# Side-chain swaps in a minibinder for Bifidobacterium dipeptidase E

The binder covered a surface of Bifidobacterium dipeptidase E made up of helices and neighbouring loops, with nonpolar side chains lying among polar and charged ones. All structures and binding effects described here were predictions from modelled interfaces, and none was measured.

Target sequence: MGRVILASRPLPAWRLLLKSLREHGGLYAGLRIAYIPTADVGQPSRCMRPAVRRMLRSTGFRVHELDVARADIREIRYILTTCDIIWVGGGNSFFLLHELRRSGAADLIVQQVTGGVTYVGVSAGAVVAGPDIGYIGQMDRRGVVPASNDVSGLHLVDFRVVPHLDNPIMGRAARAIAAAERREGHLIHALADAWTVIVKEHKPRILRHMV

Starting binder sequence: DEEEIDRIIRQYEKVLRRIARKNDFSDMIKEMRDFYRKLIKNYGTSDKETEKVLDILEEMRKDFKEAQKKGASKKELYMMIEFFMDLILIFLLL

Backbone model:
């Protein structure tokens, strides 16, 4: 099974990704990234996707943007079966998961990560990596998908991520969600904006500083 | 140098908290711009790095003005600033 890196924001995810790749052999230039920006629906920014592509390319990766809301299954299969890293961006977790499942990308992502591909999930991309996402409704607007929508996650990890724990805008909702999930007895990892989780061989490790 | 990077990131996190307390969007942009200008002055490696950061800042500024015209909330605009600050810092750390 490949590494699973989960974070609230791009910077900690990026730092941990590079550290992890350097430890594995030090040669990451030219590795192929499948960049899934699909969660950014309804975001007001038009330059968010180009900025992420530029950042990943400047790091040294060969970047293939894969918007699973628009791509057909042949493009999805090609990009996901030939990549070394899957980077899933932030936005709306319910829309992201809906499109991942509708498009057939969800099953391919699970297959590729099980086969050794690295998964990097930022914000919504971290949320969908767990067993289910219904818990995130206070942070993400659920009305963007049908009420009957299946909320079963990718299940790359056995815990639920609550991102943005200390965020000045989203933190109140994040702390409320984390408290409620703990009262229900669910296994969660609540991540401050600067924190990451890395899972290797099904063993999660929380990094509380960007190292 | 990892310790230098960690020091920069601690300063960066303080700037993010200051931006979050601003009530005026133009003050948020100014605070962000001042941080990156100071960072480039103190740690800049080339004129090309400076040009790349300035290009990103200008694209972001235009994007924010369009979002305001379309009625983006204060929350949405702050989240855009936070996101781009991460990307710009990543670019400078390369």
């Amino acid at each position: 099974m490949g590494r699973v890196i989960l974070a609230s924001r791009p910077l900690p995810a990026w730092r941990l990704l590079l550290k992890s790749l350097r430890e594995h052999g030090g040669l990451y230039a030219g590795l192929r990234i499948a960049y899934i920006p699909t969660a950014d629906v309804g975001q007001p920014s038009r330059c968010m996707r180009p900025a992420v592509r530029r950042m990943l390319r400047s790091t040294g990766f060969r970047v293939h943007e894969l918007d699973v809301a628009r791509a057909d299954i042949r493009e999805i299969r090609y990009i996901l079966t030939t990549c070394d890293i899957i980077w899933v961006g932030g936005g709306n977790s319910f829309f992201l998961l809906h499109e991942l499942r509708r498009s057939g990308a969800a099953d391919l992502i699970v297959q590729q990560v099980t086969g050794g591909v690295t998964y990097v999930g930022v914000s919504a991309g971290a949320v969908v990596a767990g067993p289910d996402i219904g818990y995130i409704g206070q942070m993400d607007r659920r009305g963007v998908v049908p009420a009957s929508n299946d909320v079963s996650g990718l299940h790359l990890v056995d815990f639920r991520v609550v991102p943005h724990l200390d965020n000045p805008i989203m933190g109140r909702a994040a702390r409320a969600i984390a408290a409620a999930e703990r009262r229900e007895g669910h296994l969660i990892h609540a991540l401050a904006d600067a924190w990451t989780v890395i899972v290797k061989e099904h063993k999660p490790r929380i990094l509380r500083h960007m190292v | 140098d990892e310790e230098e990077i960690d020091r920069i990131i601690r300063q960066y996190e303080k700037v993010l908290r200051r931006i979050a307390r601003k009530n005026d969007f133009s003050d948020m942009i100014k605070e962000m711009r001042d941080f990156y200008r100071k960072l480039i002055k103190n740690y800049g490696t080339s004129d090309k790095e400076t040009e790349k950061v300035l290009d990103i800042l200008e694209e972001m500024r235009k994007d924010f003005k369009e979002a305001q015209k379309k009625g983006a909330s204060k929350k949405e605009l702050y989240m855009m600033i936070e996101f781009f600050m991460d990307l710009i810092l990543i670019f400078l750390l390369l």

The 94-residue helical binder met the target mainly through its fourth helix, flanked by its first and third. Each design made swaps in the working design, the best binder up to that point, and was compared with it.

## 1. I9L and E76G

Swapping in I9L and E76G left predicted affinity about level. Binder Ile9 had rested against target Leu11, Arg15 and Met210, which leucine only grazed, and Gly76 gave up the glutamate's contact with target Pro44. Neither contact appeared essential, and the working design stayed as it was.

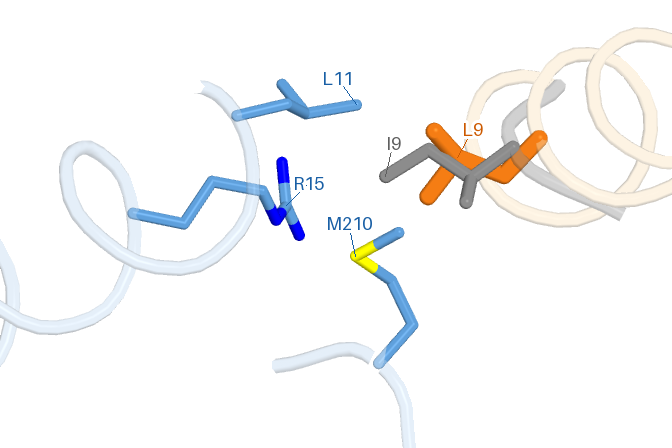
The I9L swap beside target Leu11, Arg15 and Met210, with the old side chain gray, the new one orange and target residues blue. These views use one predicted model apiece and draw its polar contacts as dashes; the description keeps to bonds found in a majority of the models.

## 2. D63N and Y78F

D63N with Y78F produced no clear predicted change. Binder Asp63 had hydrogen-bonded to target Ser45 and the backbone of Arg46 and Cys47, whereas asparagine merely touched Cys47. Phe78 kept the tyrosine's contacts with target Pro168 and Ile169, suggesting that the hydroxyl added little. Neither swap was kept.

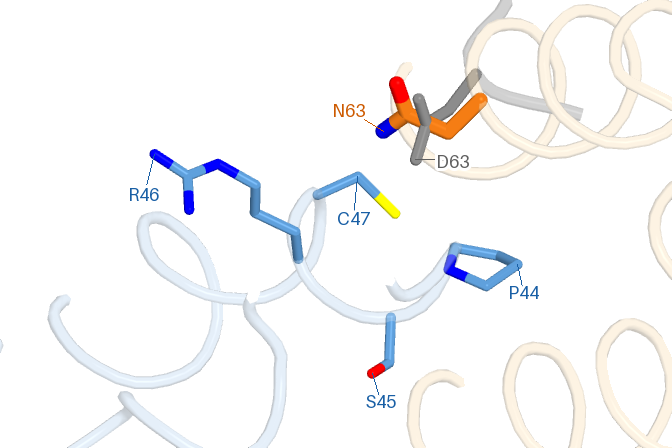
D63N near target Pro44, Ser45, Arg46 and Cys47.

## 3. F84Y and D86L

With F84Y and D86L, predicted affinity held steady. The binder settled in a different position, where its Tyr84 hydrogen-bonded to target Arg46 and left the phenylalanine's site at Cys47, Met48 and Ala51. Binder Leu86 lost the aspartate's salt bridge to target Arg9 and hydrogen bond to the Leu11 backbone, but reached Met48 and Ala51. The new contacts may have offset the old, and the working design was unchanged.

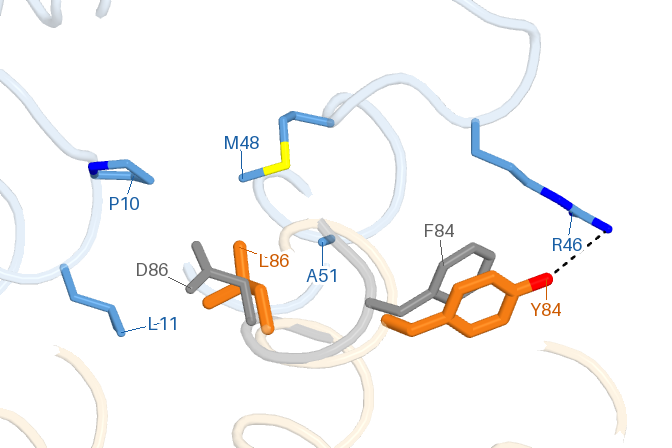
D86L and F84Y near target Pro10, Leu11, Arg46, Met48 and Ala51, with the old binder laid onto the new pose.

## 4. K52L and I90L

K52L and I90L brought a large predicted loss. Binder Lys52 had only brushed target Arg54, and leucine there made no lasting contact. Binder Ile90 had nestled among target Pro10, Leu11, Trp14 and Met55, and Leu90 no longer reached Pro10. The differently branched side chain may have fitted this nonpolar patch less well, but such modest changes did not fully explain the loss. Both swaps were dropped.

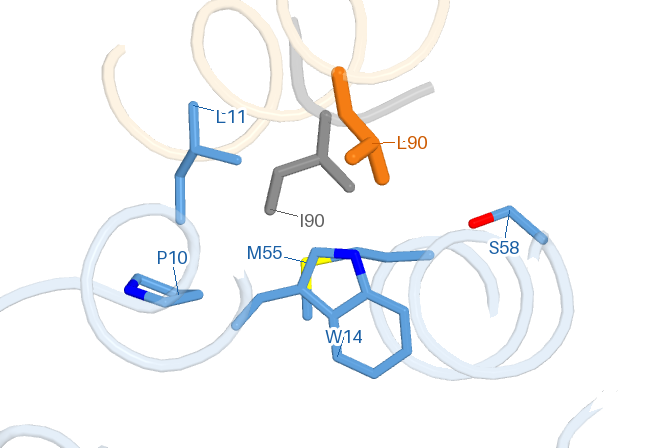
I90L among target Pro10, Leu11, Trp14, Met55 and Ser58.

## 5. D63T and F84T

The pair D63T and F84T made little difference to predicted affinity. Binder Thr63 touched target Cys47 without the aspartate's hydrogen bonds, and the small Thr84 scarcely reached target Met48. Binder Met60 came into contact with Met48, perhaps compensating for the missing ring. Although tolerated, the pair was not adopted.

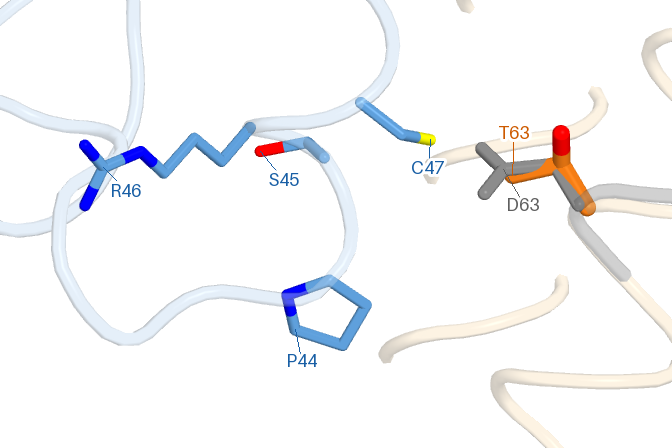
D63T beside target Pro44, Ser45, Arg46 and Cys47.

## 6. D63Y and D86Q

Predicted affinity fell with D63Y and D86Q. Binder Tyr63 retained only the contact with target Cys47. Binder Gln86 still hydrogen-bonded to the backbone of target Leu11 but, being neutral, could not form the salt bridge with Arg9. Since smaller replacements at position 63 had been tolerated, tyrosine's bulk or the missing charge at 86 may have been responsible. The swaps were discarded.

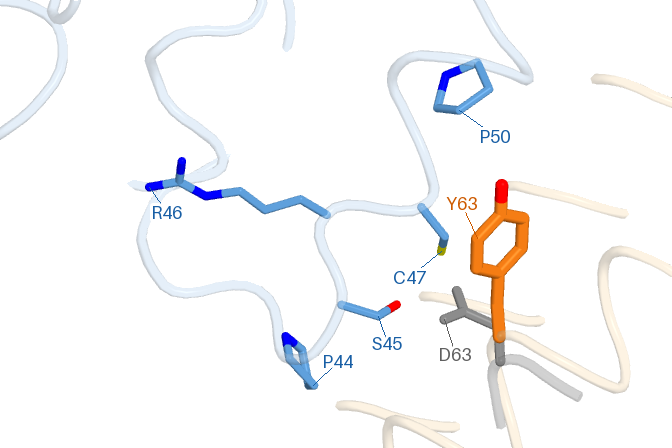
D63Y near target Pro44, Ser45, Arg46, Cys47 and Pro50.

## 7. D6N and E82F

D6N plus E82F gave neither a predicted gain nor a loss. At binder position 6, a salt bridge to target Arg15 became a hydrogen bond. Binder Glu82 had touched target Arg9 and hydrogen-bonded to Asn167, but sat near the like charge of Asp193. Phenylalanine removed that charge while hardly engaging the target, so benefits and costs may have cancelled. The working design stood.

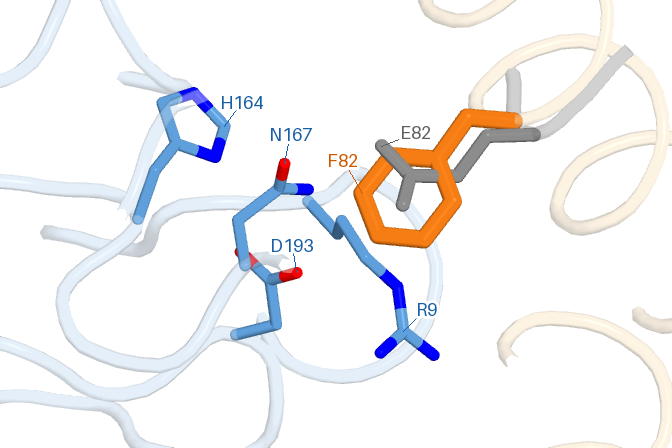
E82F near target Arg9, His164, Asn167 and Asp193.

## 8. R17A and L94Q

R17A and L94Q yielded a predicted gain. Neither arginine nor alanine at binder position 17 held a consistent target contact. At the binder's C-terminus, Leu94 had lain against target Trp14, Ser58 and Thr59. Glutamine stayed against Trp14 and added hydrogen bonds to Ser58 and Thr59, including the Thr59 backbone. An amide plausibly suited this hydroxyl-bearing edge better than leucine, although it was not tested alone. Both swaps entered the working design.

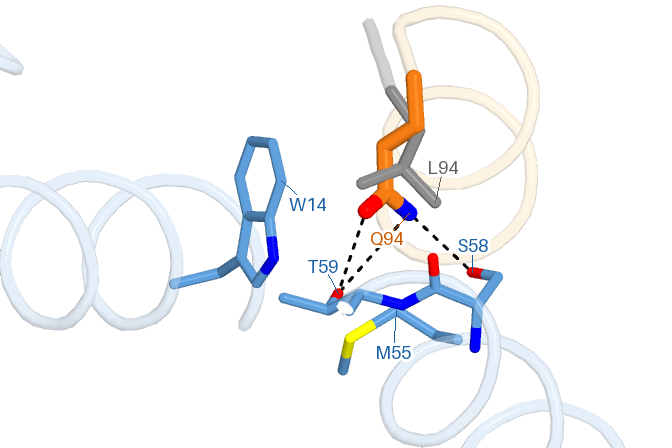
L94Q beside target Trp14, Met55, Ser58 and Thr59.

## 9. I56L and E82L

When I56L and E82L were introduced, predicted affinity rose. Binder Leu56 leaned on target Arg54 as isoleucine had. Binder Leu82 gave up the hydrogen bond to target Asn167 and removed the negative charge near Asp193, while staying against Arg9, which phenylalanine had not done in design 7. Relieving repulsion without losing that contact may have helped, as may a new salt bridge from binder Lys75 to target Asp140. Both swaps were carried forward.

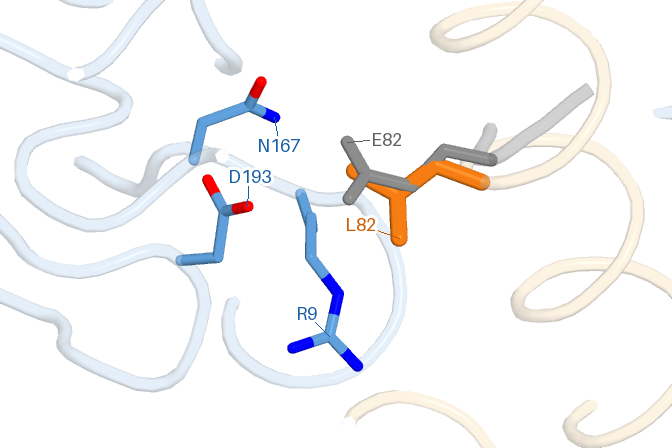
E82L near target Arg9, Asn167 and Asp193.

## 10. K74L and Y78Q

Combining K74L with Y78Q left predicted affinity essentially unchanged. Binder Leu74 made fuller contact with target Ile169 than lysine had. Binder Gln78 hydrogen-bonded to target Asn167 and still touched Ile169, but lost the ring's contact with Pro168. The Lys75 salt bridge to target Asp140 also disappeared. The exchange appeared even, and neither swap was retained.

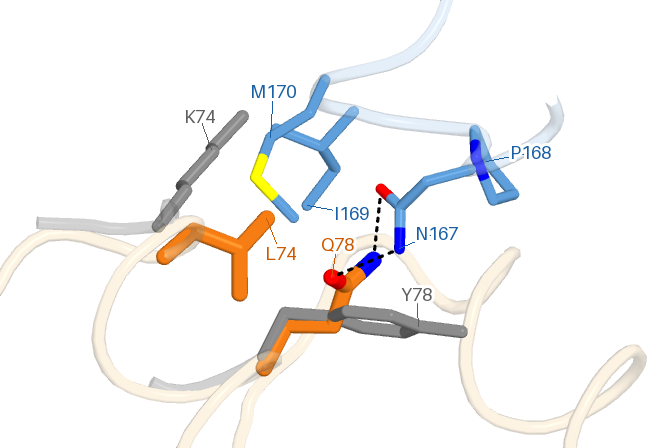
Y78Q and K74L beside target Asn167, Pro168, Ile169 and Met170.

## 11. Y12A and E59H

A predicted loss followed Y12A and E59H. Binder Tyr12 had covered target Leu11, which alanine was too short to reach. Binder Glu59 had lain at the fringe of target Cys47 and Arg54, and histidine grazed only Cys47. Removing either the aromatic ring or a negative charge near the arginine could have accounted for the result. The pair was set aside.

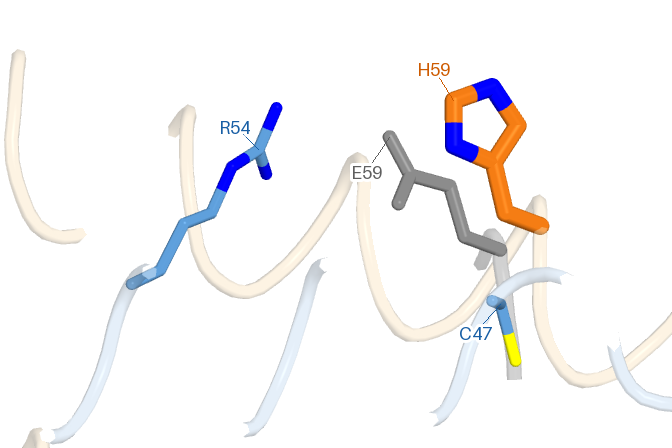
E59H near target Cys47 and Arg54.

## 12. D63T and M79A

D63T together with M79A lowered predicted affinity. Binder Thr63 again lacked the aspartate's hydrogen bonds. Binder Met79 had extended to target His164 and Met170, whereas alanine made only faint contact with Met170. Because D63T had been tolerated in design 5, the shortened side chain at 79 was the likelier cause, though the backgrounds differed. Neither swap was kept.

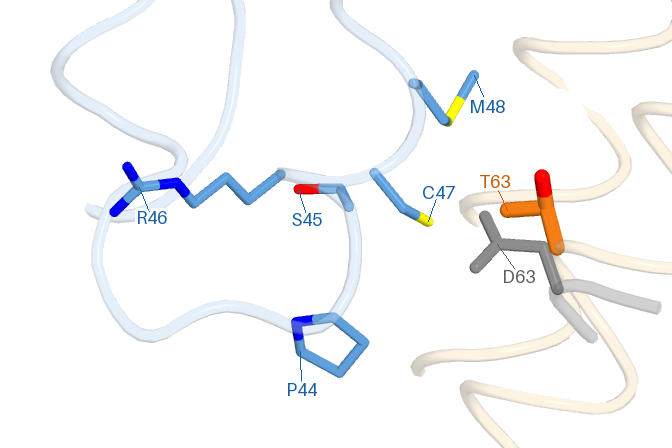
D63T beside target Pro44, Ser45, Arg46, Cys47 and Met48.

## 13. D6Q and L56T

No appreciable predicted change came from D6Q and L56T. Binder Gln6 lost the salt bridge to target Arg15, and Thr56 largely withdrew from target Arg54. Binder Glu2 formed a salt bridge with Arg15, possibly standing in for Asp6. As in design 7, the charge at position 6 seemed dispensable. The working design remained the same.

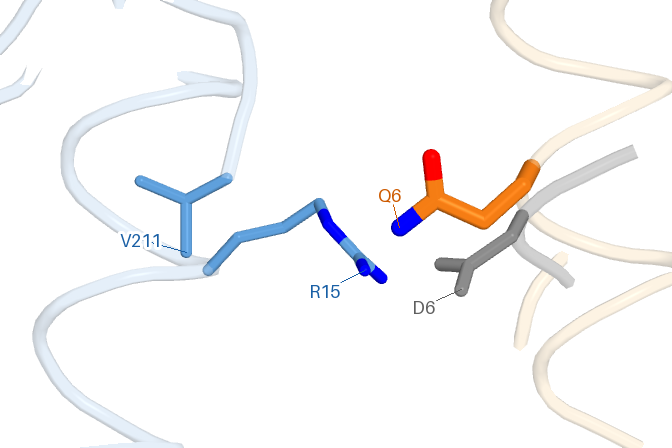
D6Q near target Arg15 and Val211.

## 14. E59V and D86L

E59V and D86L led to a fall in predicted affinity. Binder Val59 had no lasting contact with the target. Binder Leu86 traded the bonds to target Arg9 and the Leu11 backbone for nonpolar contacts with Met48 and Ala51, and the binder moved, as in design 3. That earlier design had held level, so the loss might have reflected Val59 or the different background as well as the missing aspartate. Both swaps were rejected.

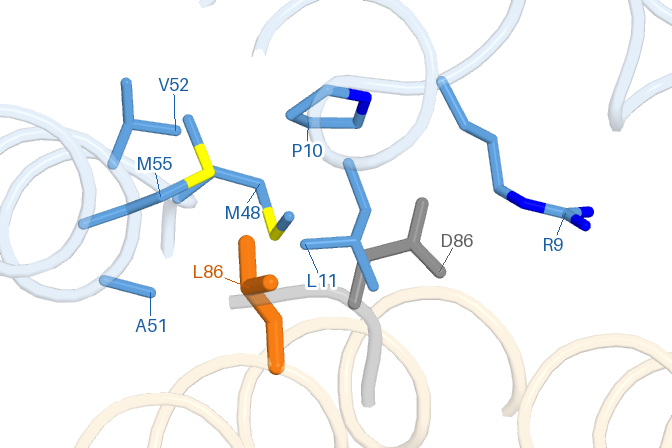
D86L among target Arg9, Pro10, Leu11, Met48, Ala51, Val52 and Met55.

## 15. E13P and F83N

With E13P and F83N, predicted affinity fell sharply. Proline removed the salt bridge from binder Glu13 to target Arg9 and, lacking a backbone NH, may have disturbed the first helix. Binder Phe83 had filled the space among target Arg9, Pro10, Met48 and Val122, while the smaller, polar asparagine reached only Pro10 and Met48. Either swap could have been costly, and neither was adopted.

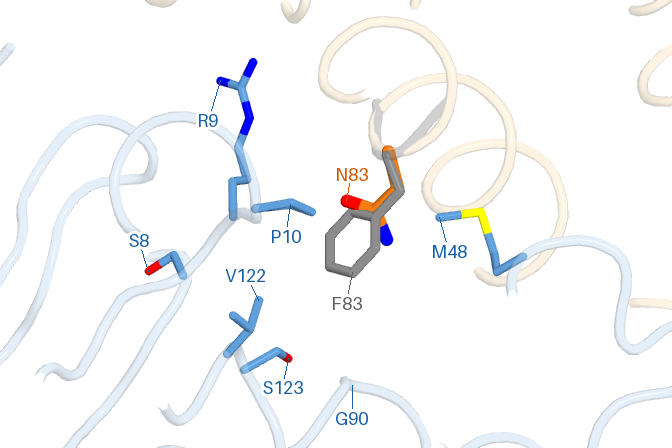
F83N among target Ser8, Arg9, Pro10, Met48, Gly90, Val122 and Ser123.

## 16. Y43F and F84R

Y43F and F84R raised predicted affinity. Binder position 43, in the second helix, had no consistent target contact before or after. Binder Arg84 kept the phenylalanine's contacts with target Met48 and Ala51, presumably through its aliphatic stem, but lost Cys47. Elsewhere, binder Glu2 gained a salt bridge to target Arg22 and Lys70 reached target Pro44. The contacts did not clearly explain the gain. Both swaps joined the working design.

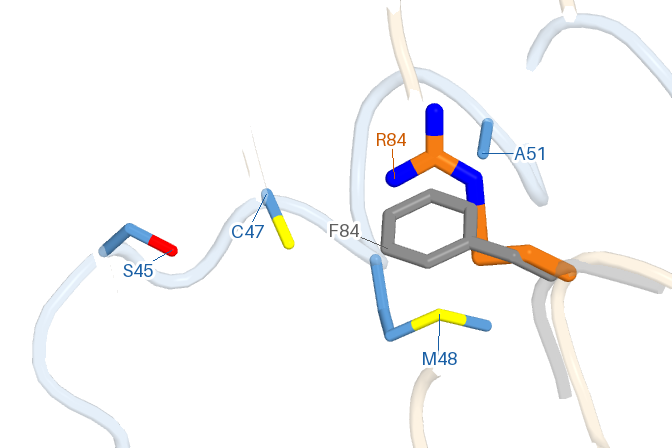
F84R beside target Ser45, Cys47, Met48 and Ala51.

## The final design

Design 16 was the best overall, carrying R17A, Y43F, I56L, E82L, F84R and L94Q. It showed a large predicted gain over the starting binder, and its interface was modelled with confidence.

Final binder sequence: DEEEIDRIIRQYEKVLARIARKNDFSDMIKEMRDFYRKLIKNFGTSDKETEKVLDLLEEMRKDFKEAQKKGASKKELYMMILFRMDLILIFLLQ

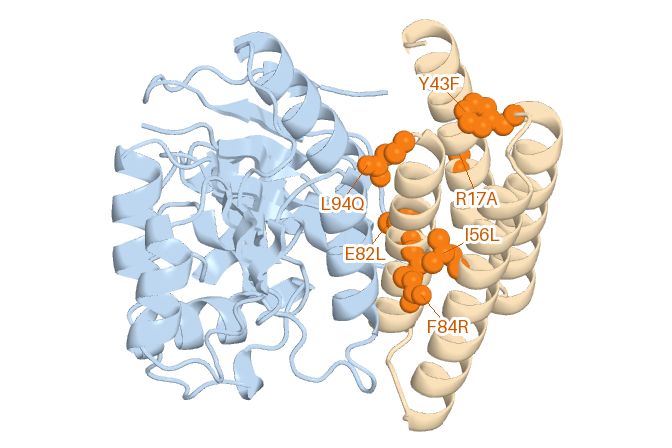
The final complex, with the target pale blue, the binder pale orange and side chains that differ from the start as orange spheres.

## What the predictions favored

Because swaps came in pairs, preferences at single positions remained inferences. The predictions favored a nonpolar core on the binder's fourth helix: an aromatic Phe83 against target Pro10, Met48 and Val122, Ile90 against Leu11, Trp14 and Met55, and a long Met79 against His164 and Met170. Binder Leu87, never varied, lay in the same core, and Tyr12 covered target Leu11 from the first helix.

Around this core, the favored binder kept acidic Glu13 and Asp86 paired with target Arg9, and Glu59 with Arg54. Gains accompanied neutral leucine at binder position 82, near target Asp193, and hydrogen-bonding glutamine at 94, beside target Ser58 and Thr59. Binder positions 6, 56, 78 and 84 tolerated varied side chains, with arginine at 84 in the best design.

The predictions argued against shrinking binder residues 12, 79 or 83, placing proline at 13 or tyrosine at 63, and removing the charge at 59 or 86. Even the conservative exchange of isoleucine for leucine at 90 was part of a large predicted loss.